The target is a RelE-family toxin from a toxin-antitoxin system of Paucilactobacillus hokkaidonensis.

Target sequence: MNRLEITVTNTFKRQLKRAIKSGKKRTDIQTIITILSNQSPIPAKYRDHILSGGNGDLHELHIHPDWLLIYSIDNSNLVLFLLETGSHSDLFG

Starting antibody Fv, numbered sequentially along each chain: VH: EVQLQQSGPELVKPGASVKISCKASGYTFDLNEFNWVKQSHGKSLEWIGNIAAYNNRTSYNQKFKGKATLTVDKSSTTAYMELRSLTSEDSAVYYCTRAHLPEGGKDYWGQGTTLTVSS VL: DIVMTQSHKFMSTSVGDRVSITCKASQDIENDLAWYQQKPGQSPKLLIYSASKRYTGVPDRFTGSGSGTDFTFTISSVQAEDLAVYYCQQSYSEVYTFGGGTKLEIK

Co-folded model of the target and the binder:
Amino acid sequence: MNRLEITVTNTFKRQLKRAIKSGKKRTDIQTIITILSNQSPIPAKYRDHILSGGNGDLHELHIHPDWLLIYSIDNSNLVLFLLETGSHSDLFG
Amino acid sequence: EVQLQQSGPELVKPGASVKISCKASGYTFDLNEFNWVKQSHGKSLEWIGNIAAYNNRTSYNQKFKGKATLTVDKSSTTAYMELRSLTSEDSAVYYCTRAHLPEGGKDYWGQGTTLTVSS
Amino acid sequence: DIVMTQSHKFMSTSVGDRVSITCKASQDIENDLAWYQQKPGQSPKLLIYSASKRYTGVPDRFTGSGSGTDFTFTISSVQAEDLAVYYCQQSYSEVYTFGGGTKLEIK
Repeated sequence: MNRLEITVTNTFKRQLKRAIKSGKKRTDIQTIITILSNQSPIPAKYRDHILSGGNGDLHELHIHPDWLLIYSIDNSNLVLFLLETGSHSDLFG
Repeated sequence: EVQLQQSGPELVKPGASVKISCKASGYTFDLNEFNWVKQSHGKSLEWIGNIAAYNNRTSYNQKFKGKATLTVDKSSTTAYMELRSLTSEDSAVYYCTRAHLPEGGKDYWGQGTTLTVSS
Repeated sequence: DIVMTQSHKFMSTSVGDRVSITCKASQDIENDLAWYQQKPGQSPKLLIYSASKRYTGVPDRFTGSGSGTDFTFTISSVQAEDLAVYYCQQSYSEVYTFGGGTKLEIK
């Protein structure tokens, strides 16, 4: 299985810093990034799903019940896009 | 090869509006954010705002709120900036650029669009 | 807005010299700083991101350092082709800002 290159938005970088400052653990999101970049099966506890009502290529994954990761995979170029992270209210509120 | 191709030079009268386009090719448009930057002759770069193509979320420099409107058209993979109520102070080169950290990605800038506002 | 100050608008140097360009932020921006090179008639090109990381393909002579509020961009051995304006830019806030630019002239 090919490993994906990771790219992040400036938005994601700022949102991640905010989450870490609020006490979220960097190791928790790193575990998920590793699973995604290796294209490993995603454990069911993360409740990965395609975002309804939006772009069909976007995924929402629950690092914790109210800590979300918005990502997409470009299979043609083998790139993992980390787009946004934060609570439901941060991302959708 | 990823490219950002901007629309050509504009010569307009004060009070008019203009819409500058930024056509993206060679990468996944929907997954990107785009910045717009102003450079007046002989002056520094000014960030105008940002638009995320996947959800149309925008952020604007307060100086440009009411002046600039950013949009995207996913079907044509084109980002747009509309500038309204033009004055001579709006004469500048305007750039679109991809708003991503370059780790795993690449830095891309359009060639620039020269806007001249003249009586 | 976070104000980015480059104290020198112009710097004159010779091929082979070491030159350093400074940038000060009006508040702590951690390492969220980039350095851009703009040659005459061209779009800006990224050289350094995250304060100290060299963008792909950028020669080793270009380095960046600093964190917090004080940042330095260094060319260890200036080449004739380095004639350009150099800008710092912060991405710490949602409102990005650039320094005023430093024009490097090569004797």

All structures and binding outcomes here come from computation, not measurement.

## Mutant 1: position 33

With heavy-chain Glu33 to Asp in CDR-H1, the antibody is predicted to bind more strongly. Glu33 rests against target Thr9 and hydrogen-bonds to Thr11. Asp keeps these contacts, touches target Asn10, and adds hydrogen bonds to the backbone of Asn10 and Thr11. The shorter side chain probably places its carboxylate better against that backbone. Heavy-chain Asn35 and Asn50 also gain hydrogen bonds to target Asn10, while heavy-chain Tyr54 loses one to target Glu84. This mutant becomes the template.

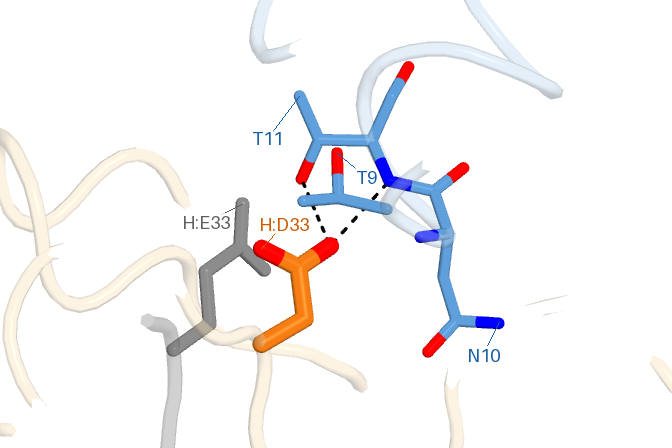
Heavy-chain Glu33 to Asp beside target Thr9, Asn10 and Thr11, with the old side chain gray, the new one orange and target residues blue. Dashes in these pictures mark polar contacts in a single prediction; some don't hold up in repeat predictions, and the text doesn't count them.

## Mutant 2: position 103

Heavy-chain Glu103 to Ser in CDR-H3 is likely neutral for binding. Glu103 only grazes target Glu5 and Ile6, and Ser settles against Ile6. The carboxylate seems to contribute little here. The template is unchanged.

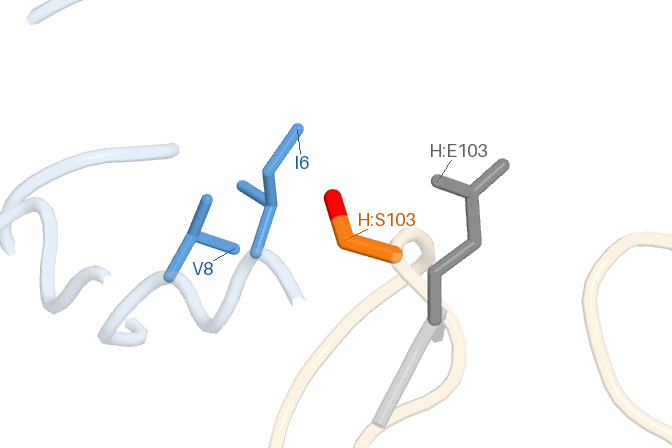
Heavy-chain Glu103 to Ser near target Ile6 and Val8.

## Mutant 3: positions 33, 54 and 101

With heavy-chain Asp33 to Gly, Tyr54 to Asp and Leu101 to Ile, binding is expected to fall sharply. In the template, Asp33 holds target Asn10 and Thr11, Tyr54 covers target Leu58, Ile70 and Glu84, and Leu101 lies against target Val8 and Lys13. The mutant cannot be placed reliably on the target. Losing the carboxylate and putting an acid near Glu84 are both plausible causes, but neither is tested alone. The template stays.

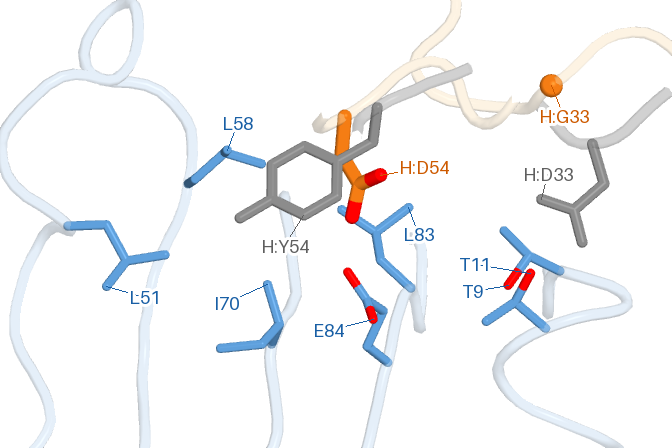
Heavy-chain Asp33 to Gly and Tyr54 to Asp, with target Thr9, Thr11, Leu58, Ile70 and Glu84 among the residues drawn.

## Mutant 4: positions 50, 57 and 103

Heavy-chain Asn50 to Ile, Arg57 to Thr and Glu103 to Arg severely undermine the modelled interaction. In CDR-H2, Ile50 still touches target Asn10 but cannot make Asn's hydrogen bonds to Asn10 and Thr11. Thr57 gives up Arg's salt bridge to target Glu84 and its hydrogen bond to the Leu91 backbone. Arg103 stays peripheral. The polar losses probably outweigh a new salt bridge between light-chain Glu94 and target Arg14, and the template is retained.

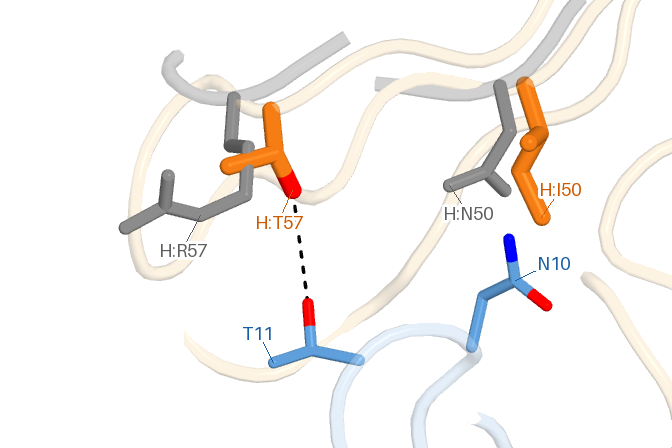
Heavy-chain Asn50 to Ile and Arg57 to Thr, with target Asn10 and Thr11 and the old binder overlaid on the new pose.

## Mutant 5: position 57

With heavy-chain Arg57 to Lys, the antibody is predicted to bind less strongly. Lys keeps both the salt bridge to target Glu84 and the hydrogen bond to the Leu91 backbone, so the local contacts do not explain the drop. Farther away, the backbone of light-chain Ser91 and Tyr92 loses hydrogen bonds to target Lys13 and Lys17. Arg57 stays.

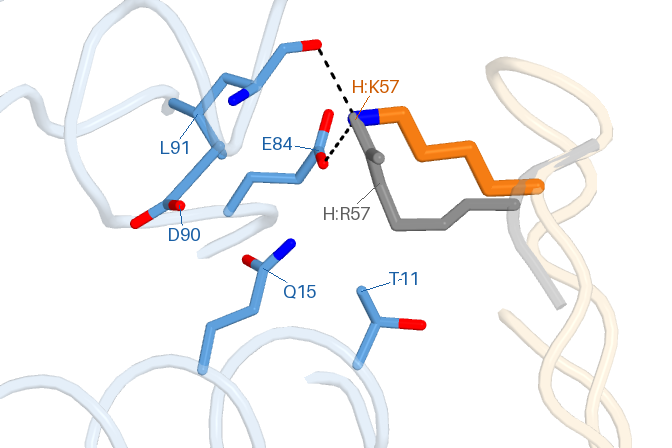
Heavy-chain Arg57 to Lys among target Thr11, Gln15, Glu84, Asp90 and Leu91.

## Mutant 6: position 52

Heavy-chain Ala52 to Pro is likely very detrimental to binding. Both residues merely brush target Thr11, but heavy-chain Asn50 loses its hydrogen bond to target Asn10, and heavy-chain Ser59 leaves target Arg14. Proline's rigid backbone may distort CDR-H2. The template keeps Ala.

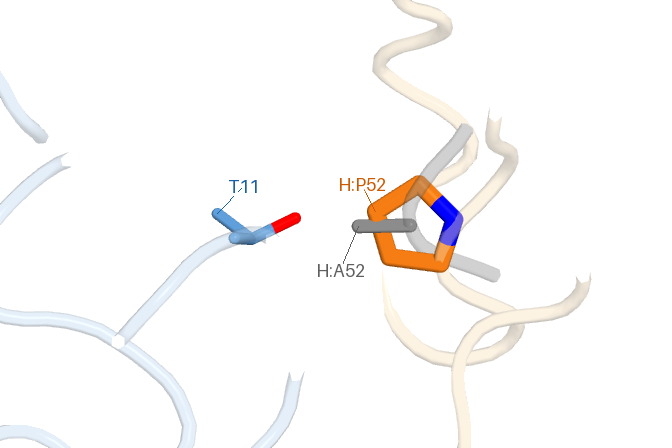
Heavy-chain Ala52 to Pro next to target Thr11.

## Mutant 7: position 100

After heavy-chain His100 to Val, binding is expected to stay level with the template. His100 lies against target Thr7 and Phe81, whereas Val makes no lasting contact. Heavy-chain Tyr27 picks up target Asp74 and Asn77, which may compensate. The substitution is not carried forward.

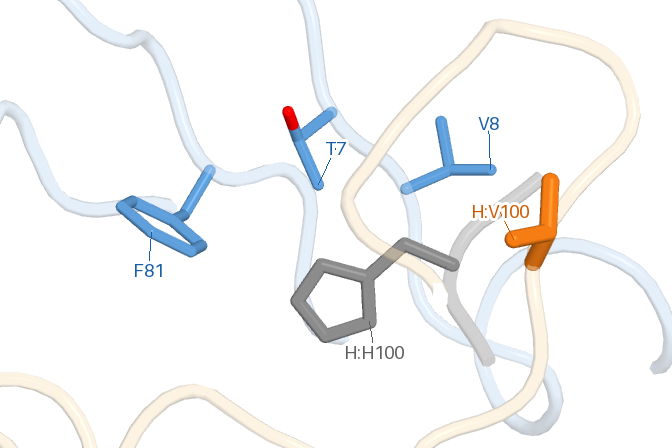
Heavy-chain His100 to Val near target Thr7, Val8 and Phe81.

## Mutant 8: position 32

Heavy-chain Asn32 to His reinforces the modelled interaction. Asn32 has no consistent partner, while His reaches target Phe81. Its flat ring probably suits this aromatic side chain on the target's sheet. This mutant becomes the template.

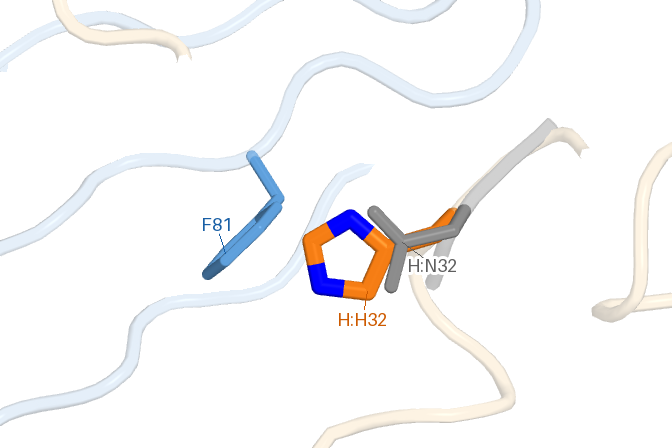
Heavy-chain Asn32 to His beside target Phe81.

## Mutant 9: position 57

With heavy-chain Arg57 to Lys on the His32 template, the antibody is predicted to bind much less strongly. Lys again preserves the links to target Glu84 and the Leu91 backbone, leaving the loss unexplained by contacts. The template is unchanged.

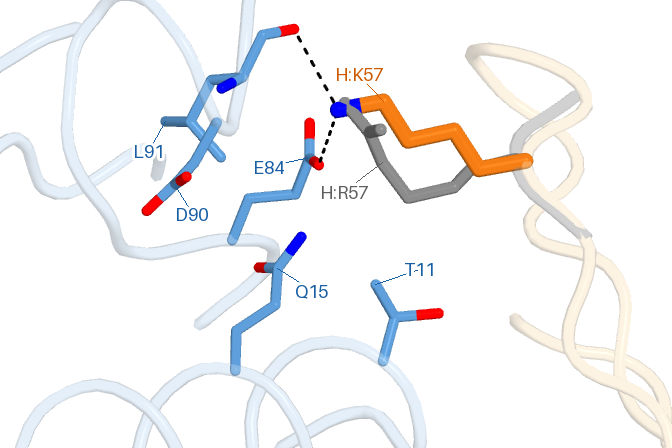
Heavy-chain Arg57 to Lys with target Glu84, Leu91 and nearby residues.

## Mutant 10: positions 59, 101 and 96

Together, heavy-chain Ser59 to Lys, heavy-chain Leu101 to Arg and light-chain Tyr96 to Gln are likely highly detrimental to binding. In the template, Ser59 skims target Arg14, Leu101 lies along target Thr7 to Thr9, and Tyr96 hydrogen-bonds to target Asn10. No dependable complex emerges for the mutant. Added positive charge near a helix rich in Lys and Arg may contribute, but the substitutions cannot be separated. None is kept.

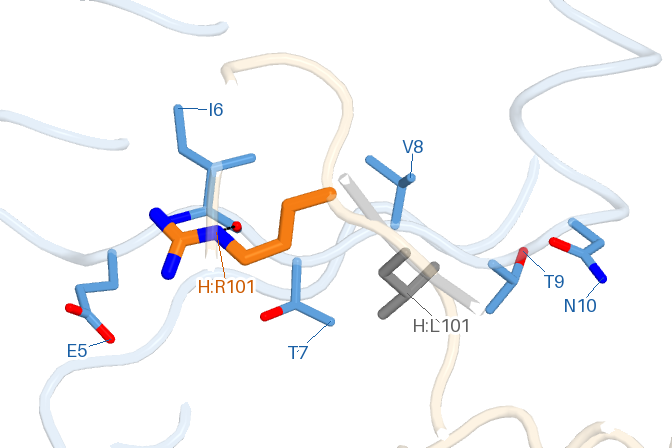
Heavy-chain Leu101 to Arg along target Glu5 through Asn10.

## Mutant 11: positions 31, 52 and 99

With heavy-chain Leu31 to Gly, Ala52 to Leu and Ala99 to Met, binding is expected to increase. Gly31 gives up Leu's close fit against target Ser72, Phe81 and Leu83, while heavy-chain Thr28 gains contact with Phe81 and a hydrogen bond to target Asp74. Leu52 reaches target Thr9, Thr11 and Glu84, plausibly filling space that Ala leaves empty. Met99, like Ala, hardly meets target Asn10. The gain belongs to the set, and all three enter the template.

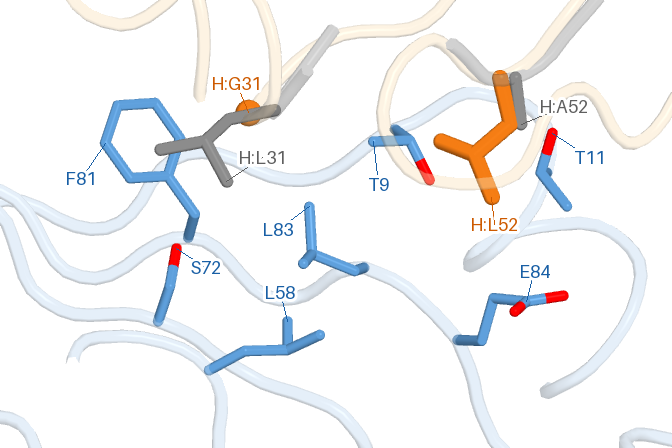
Heavy-chain Leu31 to Gly and Ala52 to Leu, with target residues including Thr9, Thr11, Phe81, Leu83 and Glu84.

## Mutant 12: position 55

Heavy-chain Asn55 to Leu badly undermines the modelled interaction. Asn55 hydrogen-bonds to target Glu84, which Leu can only lean against. Neighbouring heavy-chain Tyr54 also loses its hold on Glu84 and target Ile70. Covering a carboxylate while removing its hydrogen-bond donors is probably costly. Asn55 stays.

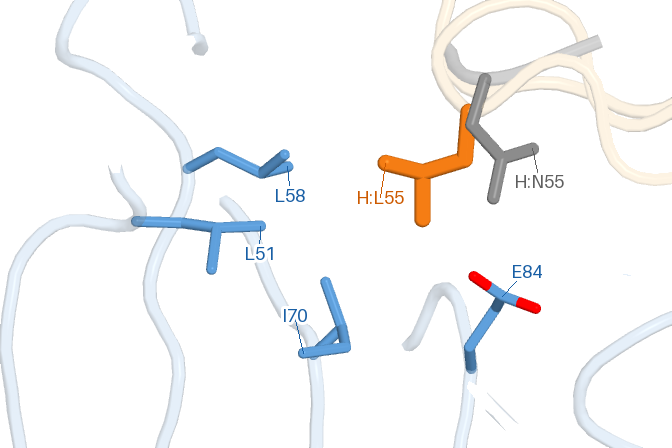
Heavy-chain Asn55 to Leu near target Leu51, Leu58, Ile70 and Glu84.

## Mutant 13: position 103

With heavy-chain Glu103 to Ser on the current template, the antibody is predicted to bind about as strongly. Either side chain rests on target Val8, and heavy-chain Leu101 loses contact with target Lys13 at no evident cost. The template keeps Glu.

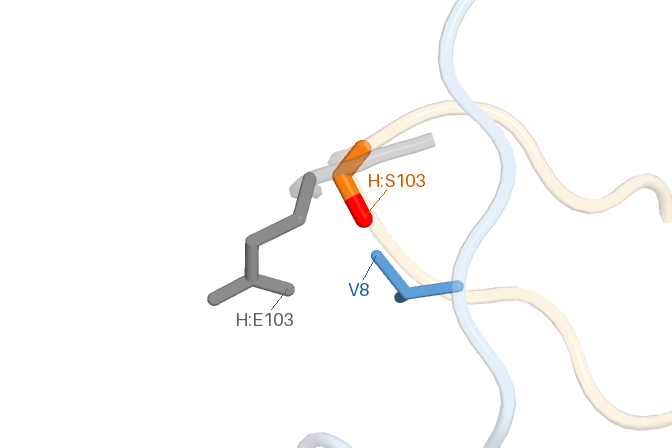
Heavy-chain Glu103 to Ser beside target Val8.

## Mutant 14: positions 34, 57 and 103

The combination of heavy-chain Phe34 to Met, Arg57 to Lys and Glu103 to Ser is likely neutral for binding. Neither residue at 34 engages the target. Lys57 keeps the polar links to target Glu84 and Leu91, and Ser103 adds a backbone hydrogen bond to target Val8. The earlier penalty for Lys57 does not appear, perhaps because of the accompanying substitutions or the newer template. The template stays.

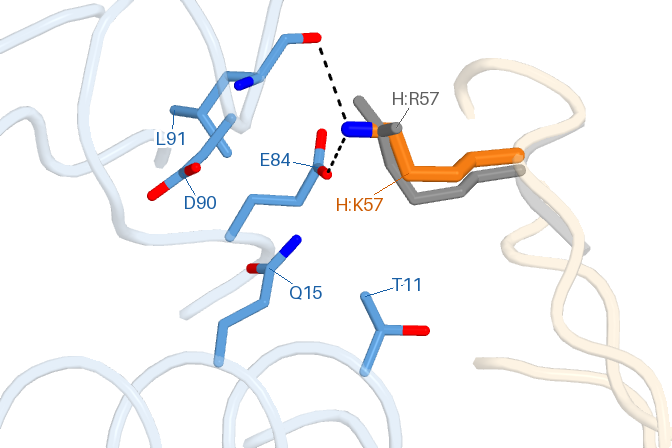
Heavy-chain Arg57 to Lys near target Thr11, Gln15, Glu84, Asp90 and Leu91.

## Mutant 15: position 33

After heavy-chain Asp33 to Ser, binding is expected to decrease greatly. Ser loses the hydrogen bonds to target Asn10 and Thr11 and only just reaches Thr9. The antibody shifts on the target, and heavy-chain Thr28 lets go of target Asp74 and Phe81. This suggests that the carboxylate anchors the complex, so shortness alone is not enough. Asp33 is retained.

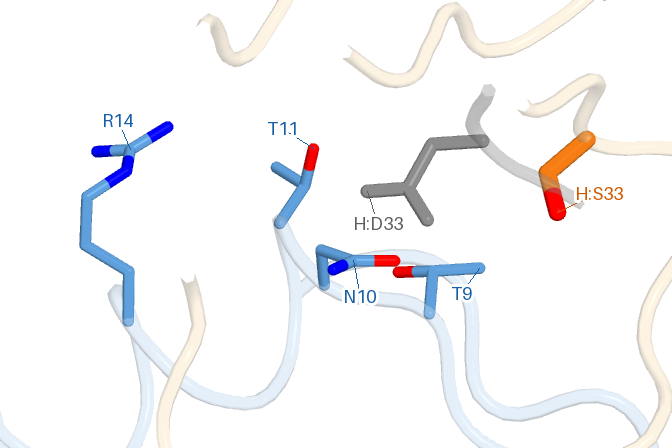
Heavy-chain Asp33 to Ser with target Thr9, Asn10, Thr11 and Arg14.

## Mutant 16: position 104

Heavy-chain Gly104 to Thr leaves the modelled interaction essentially undisturbed. Gly104 sits loosely by target Ile6, Thr7 and Val8, and Thr makes closer contact with the last two. This part of CDR-H3 apparently has room for a side chain but gains little from it. The template is unchanged.

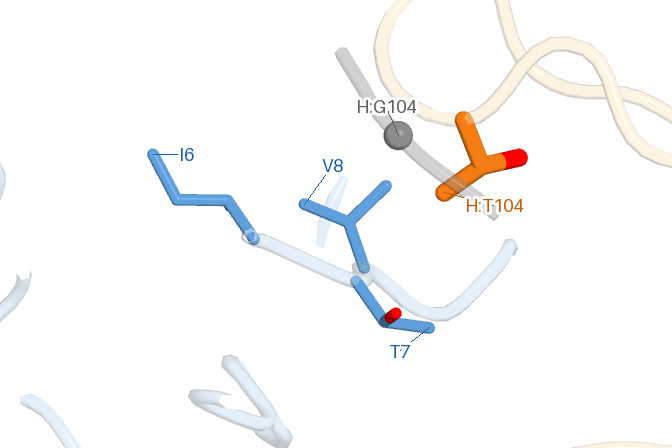
Heavy-chain Gly104 to Thr along target Ile6, Thr7 and Val8.

## Final design

The best design is mutant 11, which carries heavy-chain Leu31 to Gly, Asn32 to His, Glu33 to Asp, Ala52 to Leu and Ala99 to Met. It has a confidently modelled interface and is predicted to bind far better than the starting antibody.

Final sequence: VH: EVQLQQSGPELVKPGASVKISCKASGYTFDGHDFNWVKQSHGKSLEWIGNILAYNNRTSYNQKFKGKATLTVDKSSTTAYMELRSLTSEDSAVYYCTRMHLPEGGKDYWGQGTTLTVSS VL: DIVMTQSHKFMSTSVGDRVSITCKASQDIENDLAWYQQKPGQSPKLLIYSASKRYTGVPDRFTGSGSGTDFTFTISSVQAEDLAVYYCQQSYSEVYTFGGGTKLEIK

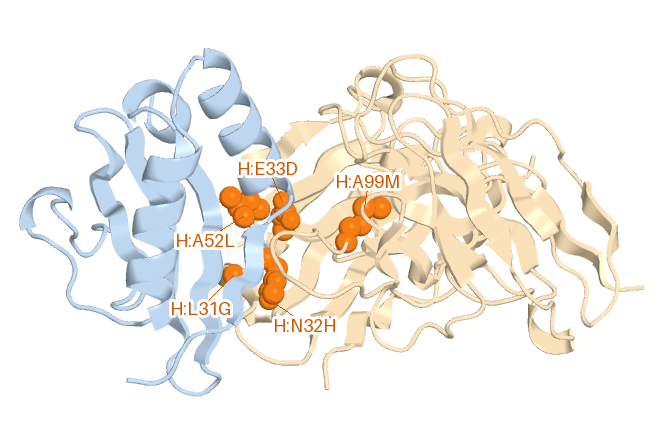
The final complex, with the target pale blue, the binder pale orange and side chains that differ from the start shown as orange spheres.

## What the target wants

The predictions favor a short carboxylate, heavy-chain Asp33, at target Asn10 and Thr11, and hydrogen-bond donors around target Glu84, supplied by heavy-chain Tyr54, Asn55 and Arg57. Arg is the safer choice at 57, since Lys is tolerated in only one combination. They also favor a ring at heavy-chain 32 against target Phe81. Leu fits at heavy-chain 52 and 101, beside the target's Val8 to Thr11 stretch, though neither is tested alone.

The light chain meets the target's basic helix, with Asp32 and Glu94 pairing with target Lys17 and Arg18, but these acids are not varied. Heavy-chain 100, 103 and 104 accept the single substitutions tried without predicted gain. The predictions argue against removing the acid at heavy-chain 33, placing Pro at 52, or replacing a donor to target Glu84 with a hydrophobic side chain.